Q: What is the target?

A: It is HPr from Mycoplasmatota, a small phosphocarrier protein of bacterial sugar uptake. The binder is a 119-residue nanobody.

Q: Here is the target sequence: MKSFKATIIDPFGLHVRTATVLSSKMGGFKSKVTLKIVGGATADVKSIINLMSLAVKQNTAVEFIIEGEDEEKAYEELQKALKDNKLI

And here is the starting nanobody: QGQLVESGGGLVQPGGSLRLSCADAGSTFSSYVVAWYRQAPGKERELVARILTDGGINYADFVKGRFTISRDNAKSTLYLQMNSLKPEDTAMYYCARFGLRGLGFYSYWGQGTRVTVSA

Backbone model:
């Protein structure tokens, strides 16, 4: 299992375009990829509906949790996707 | 397209209970994420509880076992049983459903039902 904490910095939070990018990139991995709002609910990062229904806003503290046989690669790709899309 | 209508709000003393209902008169419930949100004066809207498309249930941490979300798919009705209410639970409570369509993500929200918890 691998995890890391981050703060969402995008002015529109986690919106449909960026949720689509995350779900598409993580869909290629066998690992479970979870976003948790600190003190709040969780979402499957591979599910656009799951992510968007959390309504994650700018300055929200979150934790990403990756667990599975390819978790090392999924961890690296997730961090890259988040930074490349300026979500963190 | 459905219309979400909340009911069951009101004024209640601390420690009291309320049951919120949300009717979705025009839609099939089973294909959506359905949720309760709340917004207290001066604060941003926050998730209270939701039921995922696979039936999984999430609660915000502040619920701490006091609230129970449920649904009746045959009646297209979402419920929130709220027990052990506290003054900090005072807010406008919104029913919402979320889905995907060809143009992207869509959210439908009710008008809200007011919950006031005061001595």
């Amino acid at each position: 299992m691998k995890s890391f904490k981050a703060t969402i910095i995008d002015p529109f939070g986690l919106h449909v375009r960026t949720a689509t990018v995350l779900s598409s990139k993580m869909g290629g991995f066998k690992s479970k990829v979870t976003l948790k709002i600190v003190g709040g609910a969780t979402a499957d990062v591979k599910s656009i509906i799951n992510l968007m229904s959390l309504a994650v806003k700018q300055n929200t503290a979150v934790e990403f949790i990756i667990e599975g046989e390819d978790e090392e690669k999924a961890y690296e790709e997730l961090q890259k996707a988040l930074k490349d899309n300026k979500l963190i | 397209q459905g219309q979400l209508v909340e009911s069951g709000g009101g004024l209640v003393q601390p420690g009291g209970s309320l049951r919120l209902s949300c009717a979705d008169a025009g839609s099939t419930f089973s294909s959506y994420v359905v949720a309760w949100y709340r917004q207290a004066p001066g604060k941003e809207r926050e998730l209270v509880a939701r039921i995922l498309t696979d039936g999984g249930i999430n609660y915000a941490d502040f619920v701490k076992g006091r609230f129970t979300i449920s649904r009746d798919n045959a009646k297209s009705t979402l419920y929130l049983q709220m027990n052990s209410l506290k003054p900090e639970d005072t807010a406008m409570y919104y029913c919402a459903r979320f889905g995907l369509r060809g143009l992207g993500f869509y959210s439908y929200w009710g008008q809200g039902t007011r919950v006031t918890v005061s001595a």

Which site are we looking at?

A: On HPr, it spans helical residues V16, I48, I49, N50 and M52 to L54, strand residues K36 and G40 to A43, and loop residues G39, A55 and K57. Numbering runs sequentially along each chain, without an antibody scheme. All structures and binding outcomes here are computed, not measured. Each round changes the best nanobody so far, called the reference, and is compared with it.

Q: What happens in round 1, with Y59F in CDR2 and L100F in CDR3?

A: The starting nanobody has no reliable placement on HPr, so its contacts are unknown. The pair is predicted to be neutral and is not kept. Removing a hydroxyl and adding a ring leave the placement just as uncertain.

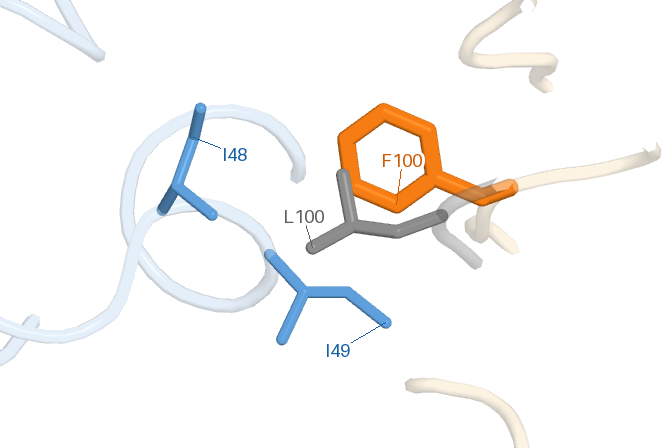
Binder change L100F beside target I48 and I49, with the old side chain gray, the new one orange and target residues blue. These views use one predicted model apiece and draw its polar contacts as dashes; the text counts only contacts that most of the models share.

Q: Round 2 pairs N58Q in CDR2 with F98K in CDR3. How does it fare?

A: It underperforms in silico, so the start remains the reference. An amide grows longer and a ring gives way to a positive charge, but there are no trustworthy contacts to explain the loss.

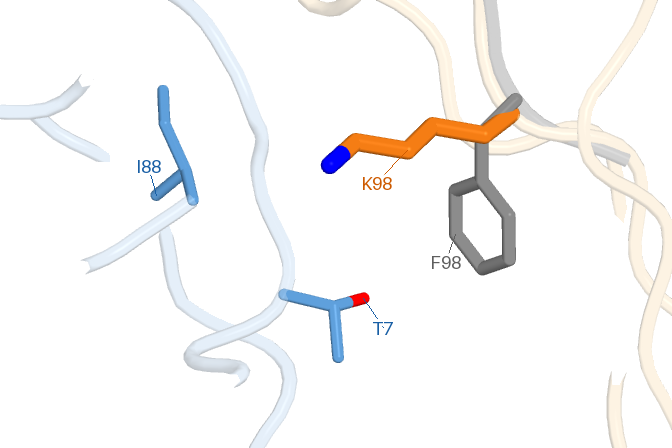
F98K with target T7 and I88, the old binder laid onto the new pose.

Q: And round 3, V33L in CDR1 with F98D?

A: By the model, this variant is less likely to bind, and it is dropped. Position 98 may tolerate charge poorly, though both charged variants carry a second change and neither has a dependable pose.

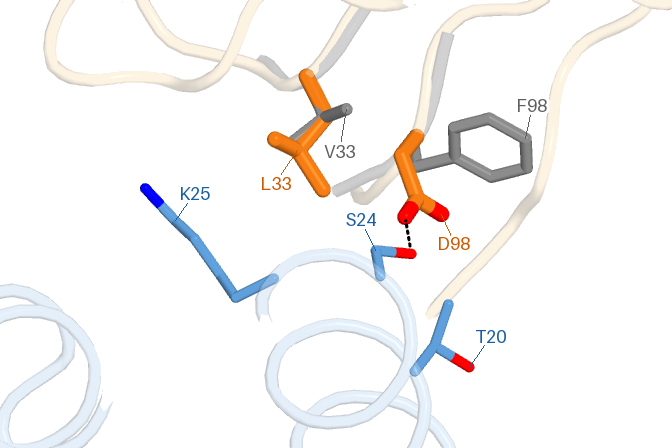
V33L and F98D with target T20, S24 and K25, the old binder laid onto the new pose.

Q: What if V33L comes with Y59R, as in round 4?

A: That is predicted to be neutral, and the reference stays. The pose is still unresolved, but the result hints that F98D is the costlier change in round 3.

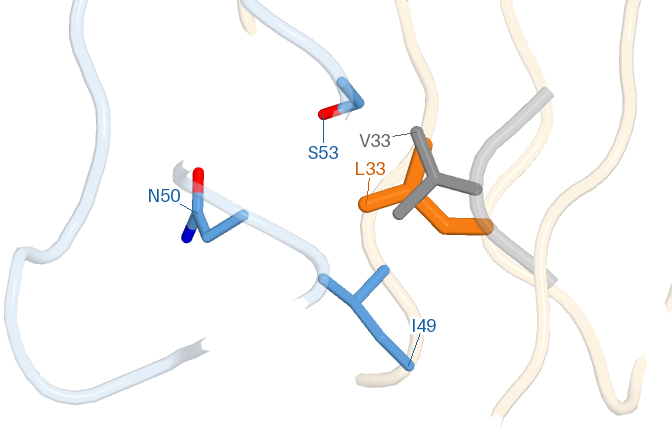
V33L with target I49, N50 and S53.

Q: Round 5 makes two CDR3 changes, F98L and L100V. What follows?

A: The variant performs about level with the reference in silico and is set aside. Both side chains shrink while staying hydrophobic, and no clear binding mode emerges.

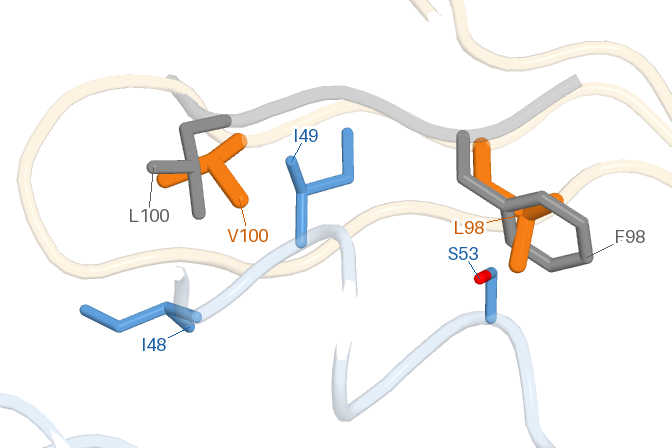
F98L and L100V with target I48, I49 and S53.

Q: How about round 6, L52F in CDR2 and F105P in CDR3?

A: The pair is predicted to be deleterious and is discarded. Added bulk or proline's constraint on the loop could be responsible, but the structure is too uncertain to say.

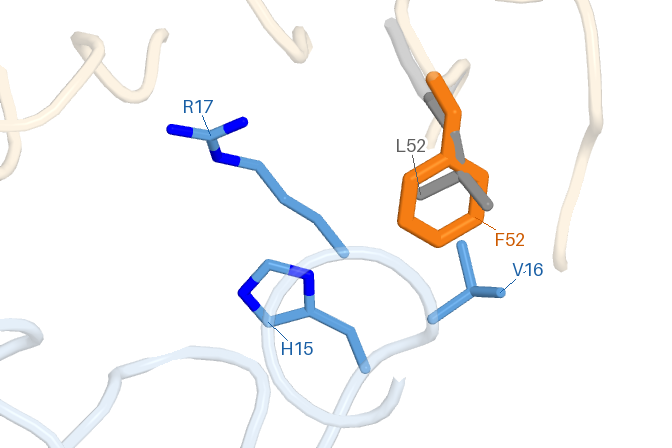
L52F with target H15, V16 and R17, the old binder laid onto the new pose.

Q: Round 7 combines L52R with L100V. What is the result?

A: It underperforms in silico, leaving the start in place. With no credible pose, the effect of the new charge cannot be separated from that of the shorter side chain.

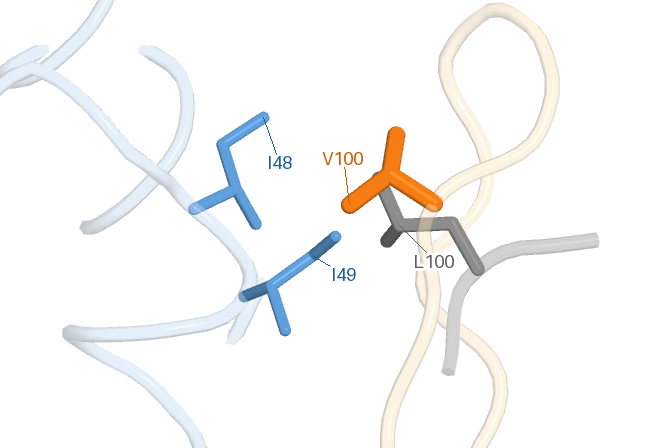
L100V with target I48 and I49.

Q: What does F98L do alone, in round 8?

A: The contacts of binder F98 are unknown. The change is predicted to be beneficial and gives a new reference. There is now a usable pose, with L98 lightly touching target I49 and S53. Leucine probably fits against this helix more easily than a bulky ring while remaining nonpolar. The comparison with round 5 suggests that L100V cancels this gain.

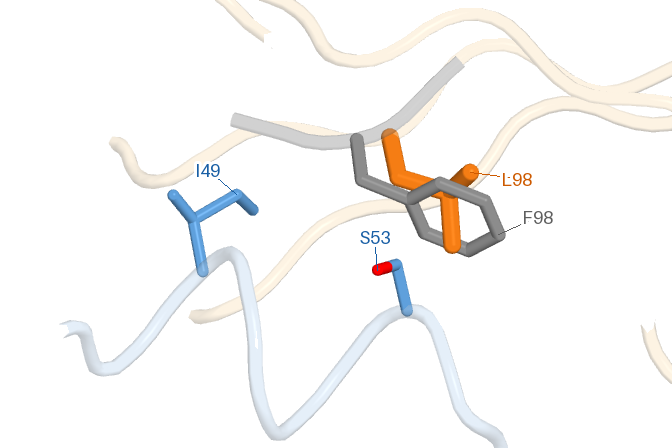
F98L with target I49 and S53.

Q: Round 9 brings Y59F and F105S. What do those residues touch, and what happens?

A: Binder Y59 grazes target G40 and A41, while F105 rests against target V16, I49 and M52. The pair is predicted to be strongly deleterious and is rejected. The pose becomes unreliable again. Taking a large ring off a hydrophobic patch seems the likelier cause, although neither change is isolated.

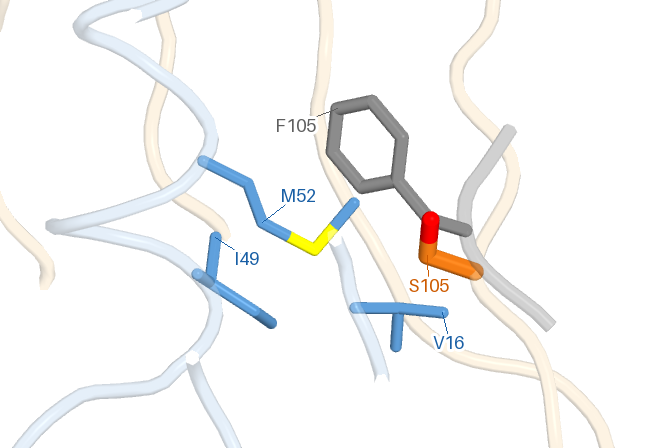
F105S with target V16, I49 and M52.

Q: And G99S, in CDR3, for round 10?

A: Binder G99 makes slight contact with target I49. The serine variant outperforms in silico and becomes the reference. Its contact is equally slight, so the interface does not explain the gain. Replacing a flexible glycine may steady the loop.

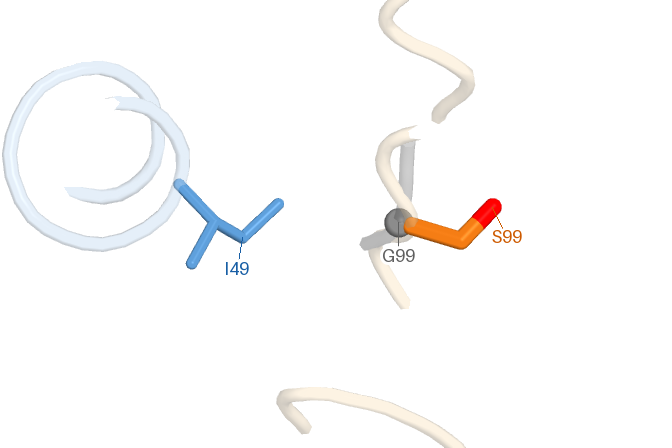
G99S with target I49.

Q: Round 11 is S107R, also in CDR3. How does it do?

A: Binder S107 has no lasting contact with HPr. With arginine, the model finds binding less likely, so serine stays. R107 does form a hydrogen bond to the backbone of target M52, but that may not repay the cost of immobilizing and partly desolvating a long, charged side chain.

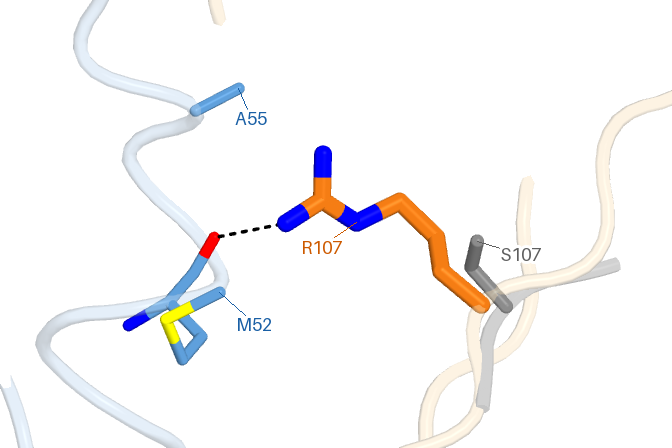
S107R with target M52 and A55.

Q: What about round 12, S31R in CDR1 and G104T in CDR3?

A: Neither old residue steadily touches HPr. Together the changes are predicted to be beneficial, and both are carried forward. The new residues make no steady contact either, so the cause is unclear and neither can take the credit.

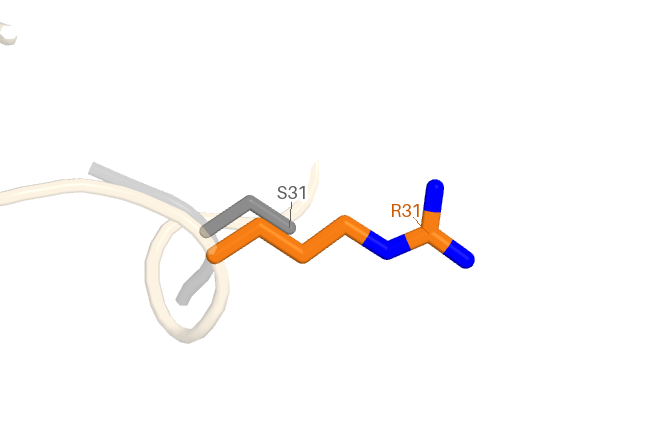
S31R, with no target residue close enough to be drawn.

Q: Round 13 replaces two leucines, through L52S and L103T. What comes of it?

A: Binder L52 brushes target N50, and L103, in CDR3, lies against target T20. The variant is more likely to bind, by the model, and takes over as the reference. S52 still brushes target N50, while T103 lightly touches target V16. Elsewhere, binder N58 gains hydrogen bonds to the backbone and side chain of target T42, and binder R50 loses one to the backbone of target N50. The smaller, polar residues may let CDR2 settle against the strand, though their separate roles are unknown.

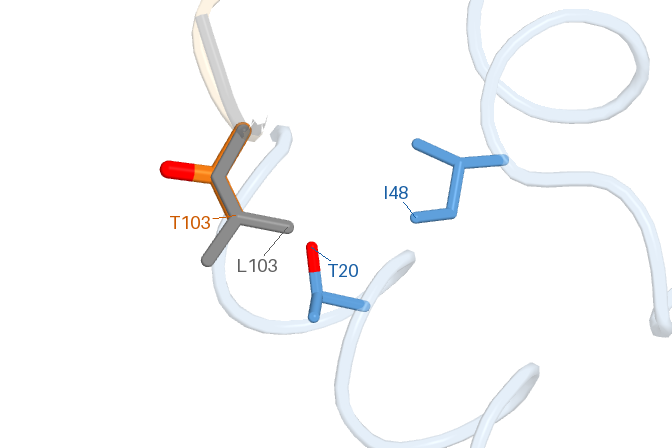
L103T with target T20 and I48.

Q: What does S52N do in round 14?

A: Binder S52 only just reaches target N50. The change is predicted to be neutral, so serine is retained. N52 hydrogen-bonds to target N50, and binder F105 gains packing against target I49. The new bond may simply replace bonds to water, for little net gain.

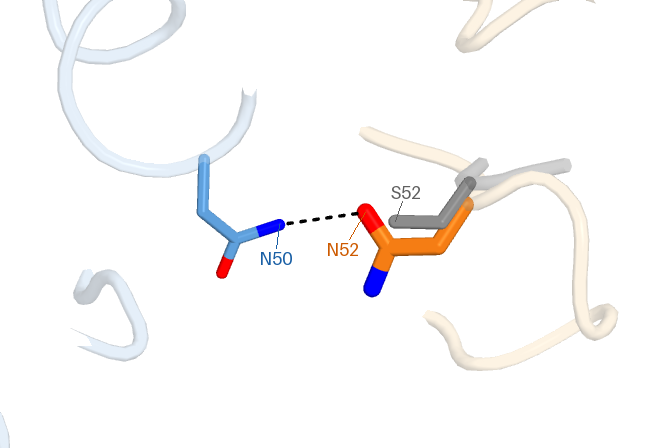
S52N with target N50.

Q: And round 15, G56N in CDR2?

A: Binder G56 has no stable partner on HPr. The model rates binding about equally likely, and the reference holds. N56 finds no partner either, which probably explains the indifference.

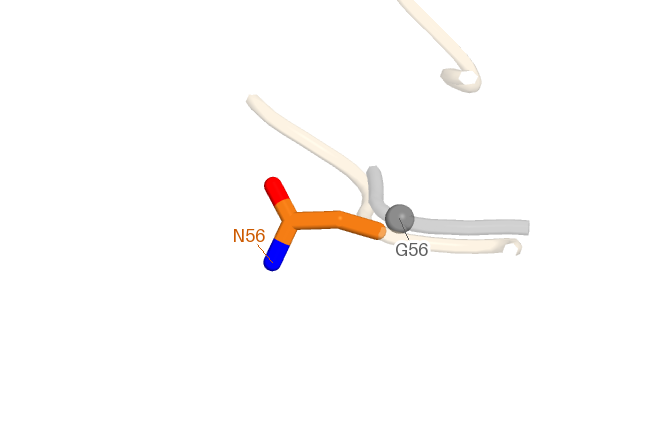
G56N, with no target residue near enough to show.

Q: Round 16 takes F105P by itself. What happens?

A: In the reference, binder F105 presses against target M52. The variant underperforms by a wide margin in silico and is dropped. P105 sits against target V16 instead. Proline probably cannot cover the hydrophobic patch as phenylalanine does, and it may also distort CDR3.

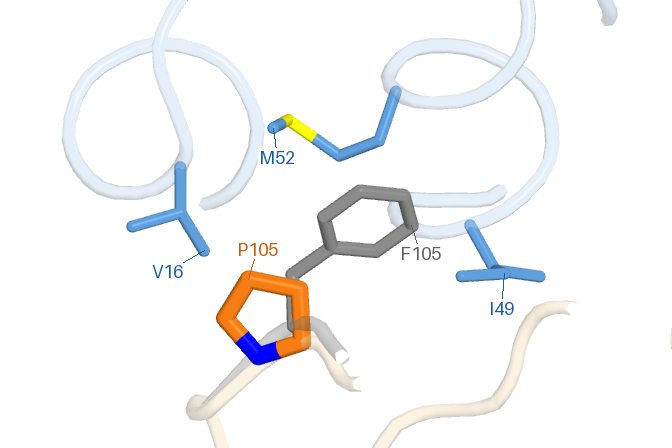
F105P with target V16, I49 and M52.

Q: And when S52R accompanies F105P, in round 17?

A: Beforehand, binder S52 skims target N50 and F105 leans on target M52. This pair is predicted to be strongly deleterious and is not kept. R52 lies against target N50 and P105 against target V16 and M52, while binder N58 loses its hydrogen bonds to target T42. Arginine may crowd CDR2, but proline alone already causes a large drop.

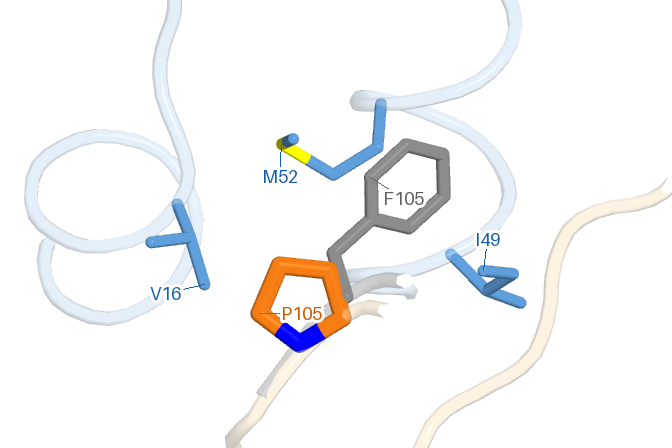
F105P in the paired variant, with target V16, I49 and M52.

Q: Round 18 joins R50T in CDR2 with F105Y. How does that compare?

A: Binder R50 hydrogen-bonds to target N50, S53 and the backbone of T42, while F105 contacts target M52. By the model, the variant is far less likely to bind, so the reference stands. T50 merely grazes target S53, whereas Y105 packs against target I49 and M52. Losing arginine's long polar reach is the likelier cause, though tyrosine's hydroxyl could also be costly on a nonpolar patch.

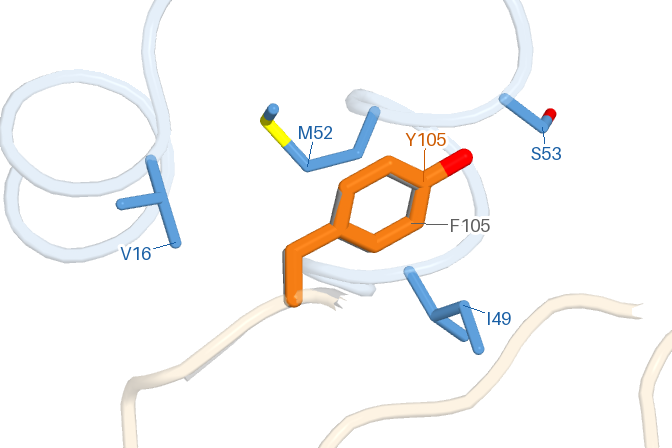
F105Y with target V16, I49, M52 and S53.

Q: What about I57T and N58D, both in CDR2, in round 19?

A: Binder I57 makes no persistent contact, while N58 hydrogen-bonds to the backbone and side chain of target T42. The pair underperforms badly in silico and is rejected. D58 still makes such bonds and also packs against T42, and binder D61 gains a backbone-to-backbone hydrogen bond with target G39. These contacts do not explain the loss. Partly burying a charge, or losing isoleucine's support of the loop, might.

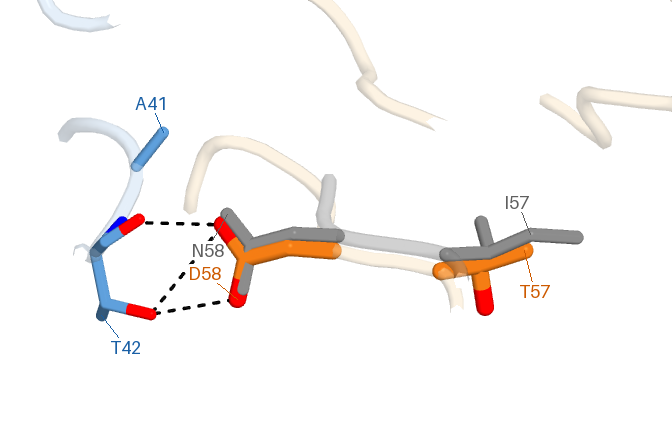
N58D and I57T with target A41 and T42.

Q: Which design is best overall?

A: The reference from round 13, carrying S31R, L52S, F98L, G99S, L103T and G104T. It far outperforms the start in silico, and its interface is predicted with confidence.

Its sequence is: QGQLVESGGGLVQPGGSLRLSCADAGSTFSRYVVAWYRQAPGKERELVARISTDGGINYADFVKGRFTISRDNAKSTLYLQMNSLKPEDTAMYYCARLSLRGTTFYSYWGQGTRVTVSA

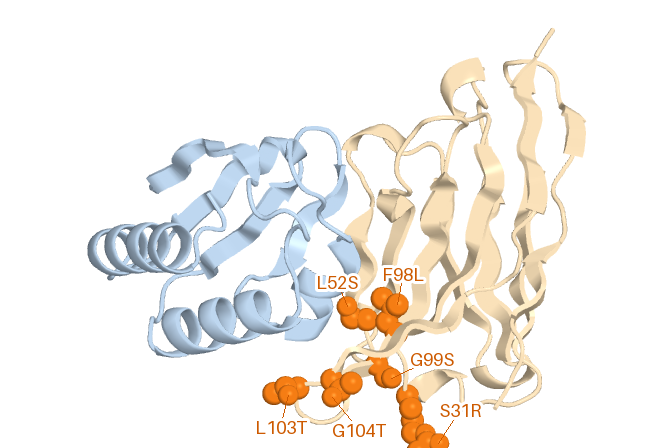
The whole final complex, with the target pale blue, the binder pale orange and side chains that differ from the start as orange spheres.

Q: So what does this target want from a binder?

A: The predictions favor hydrophobic side chains over HPr's helical face. Binder L98 covers target I49 and S53, L100 covers target I48 and I49, V33 meets target I49, and F105 meets target M52. Leucine is preferred to phenylalanine at 98, and apparently to valine at 100.

They also favor polar contacts from CDR2. The long side chain of binder R50 links target T42, N50 and S53, while the neutral amide of binder N58 bonds to target T42. Serine or asparagine suits binder position 52, and serine is preferred to glycine at 99 in CDR3.

The framework contributes too, although no round tests it. Binder Y37 bonds to the backbone of target S53, E44 lies against target K57, L47 against target A41 and L54, and A60 against target G40 and A41. Binder D61 forms a salt bridge with target K36, and the backbones of D61 and F62 pair with target G40 and G39, respectively.

Above all, the predictions favor avoiding proline at binder position 105, and they also disfavor arginine at 107. On the weaker evidence of paired changes, they discourage charge at 98, bulky residues at 52, serine or tyrosine at 105, shortening R50, and combining I57T with N58D. An added hydrogen bond does not by itself improve predicted binding.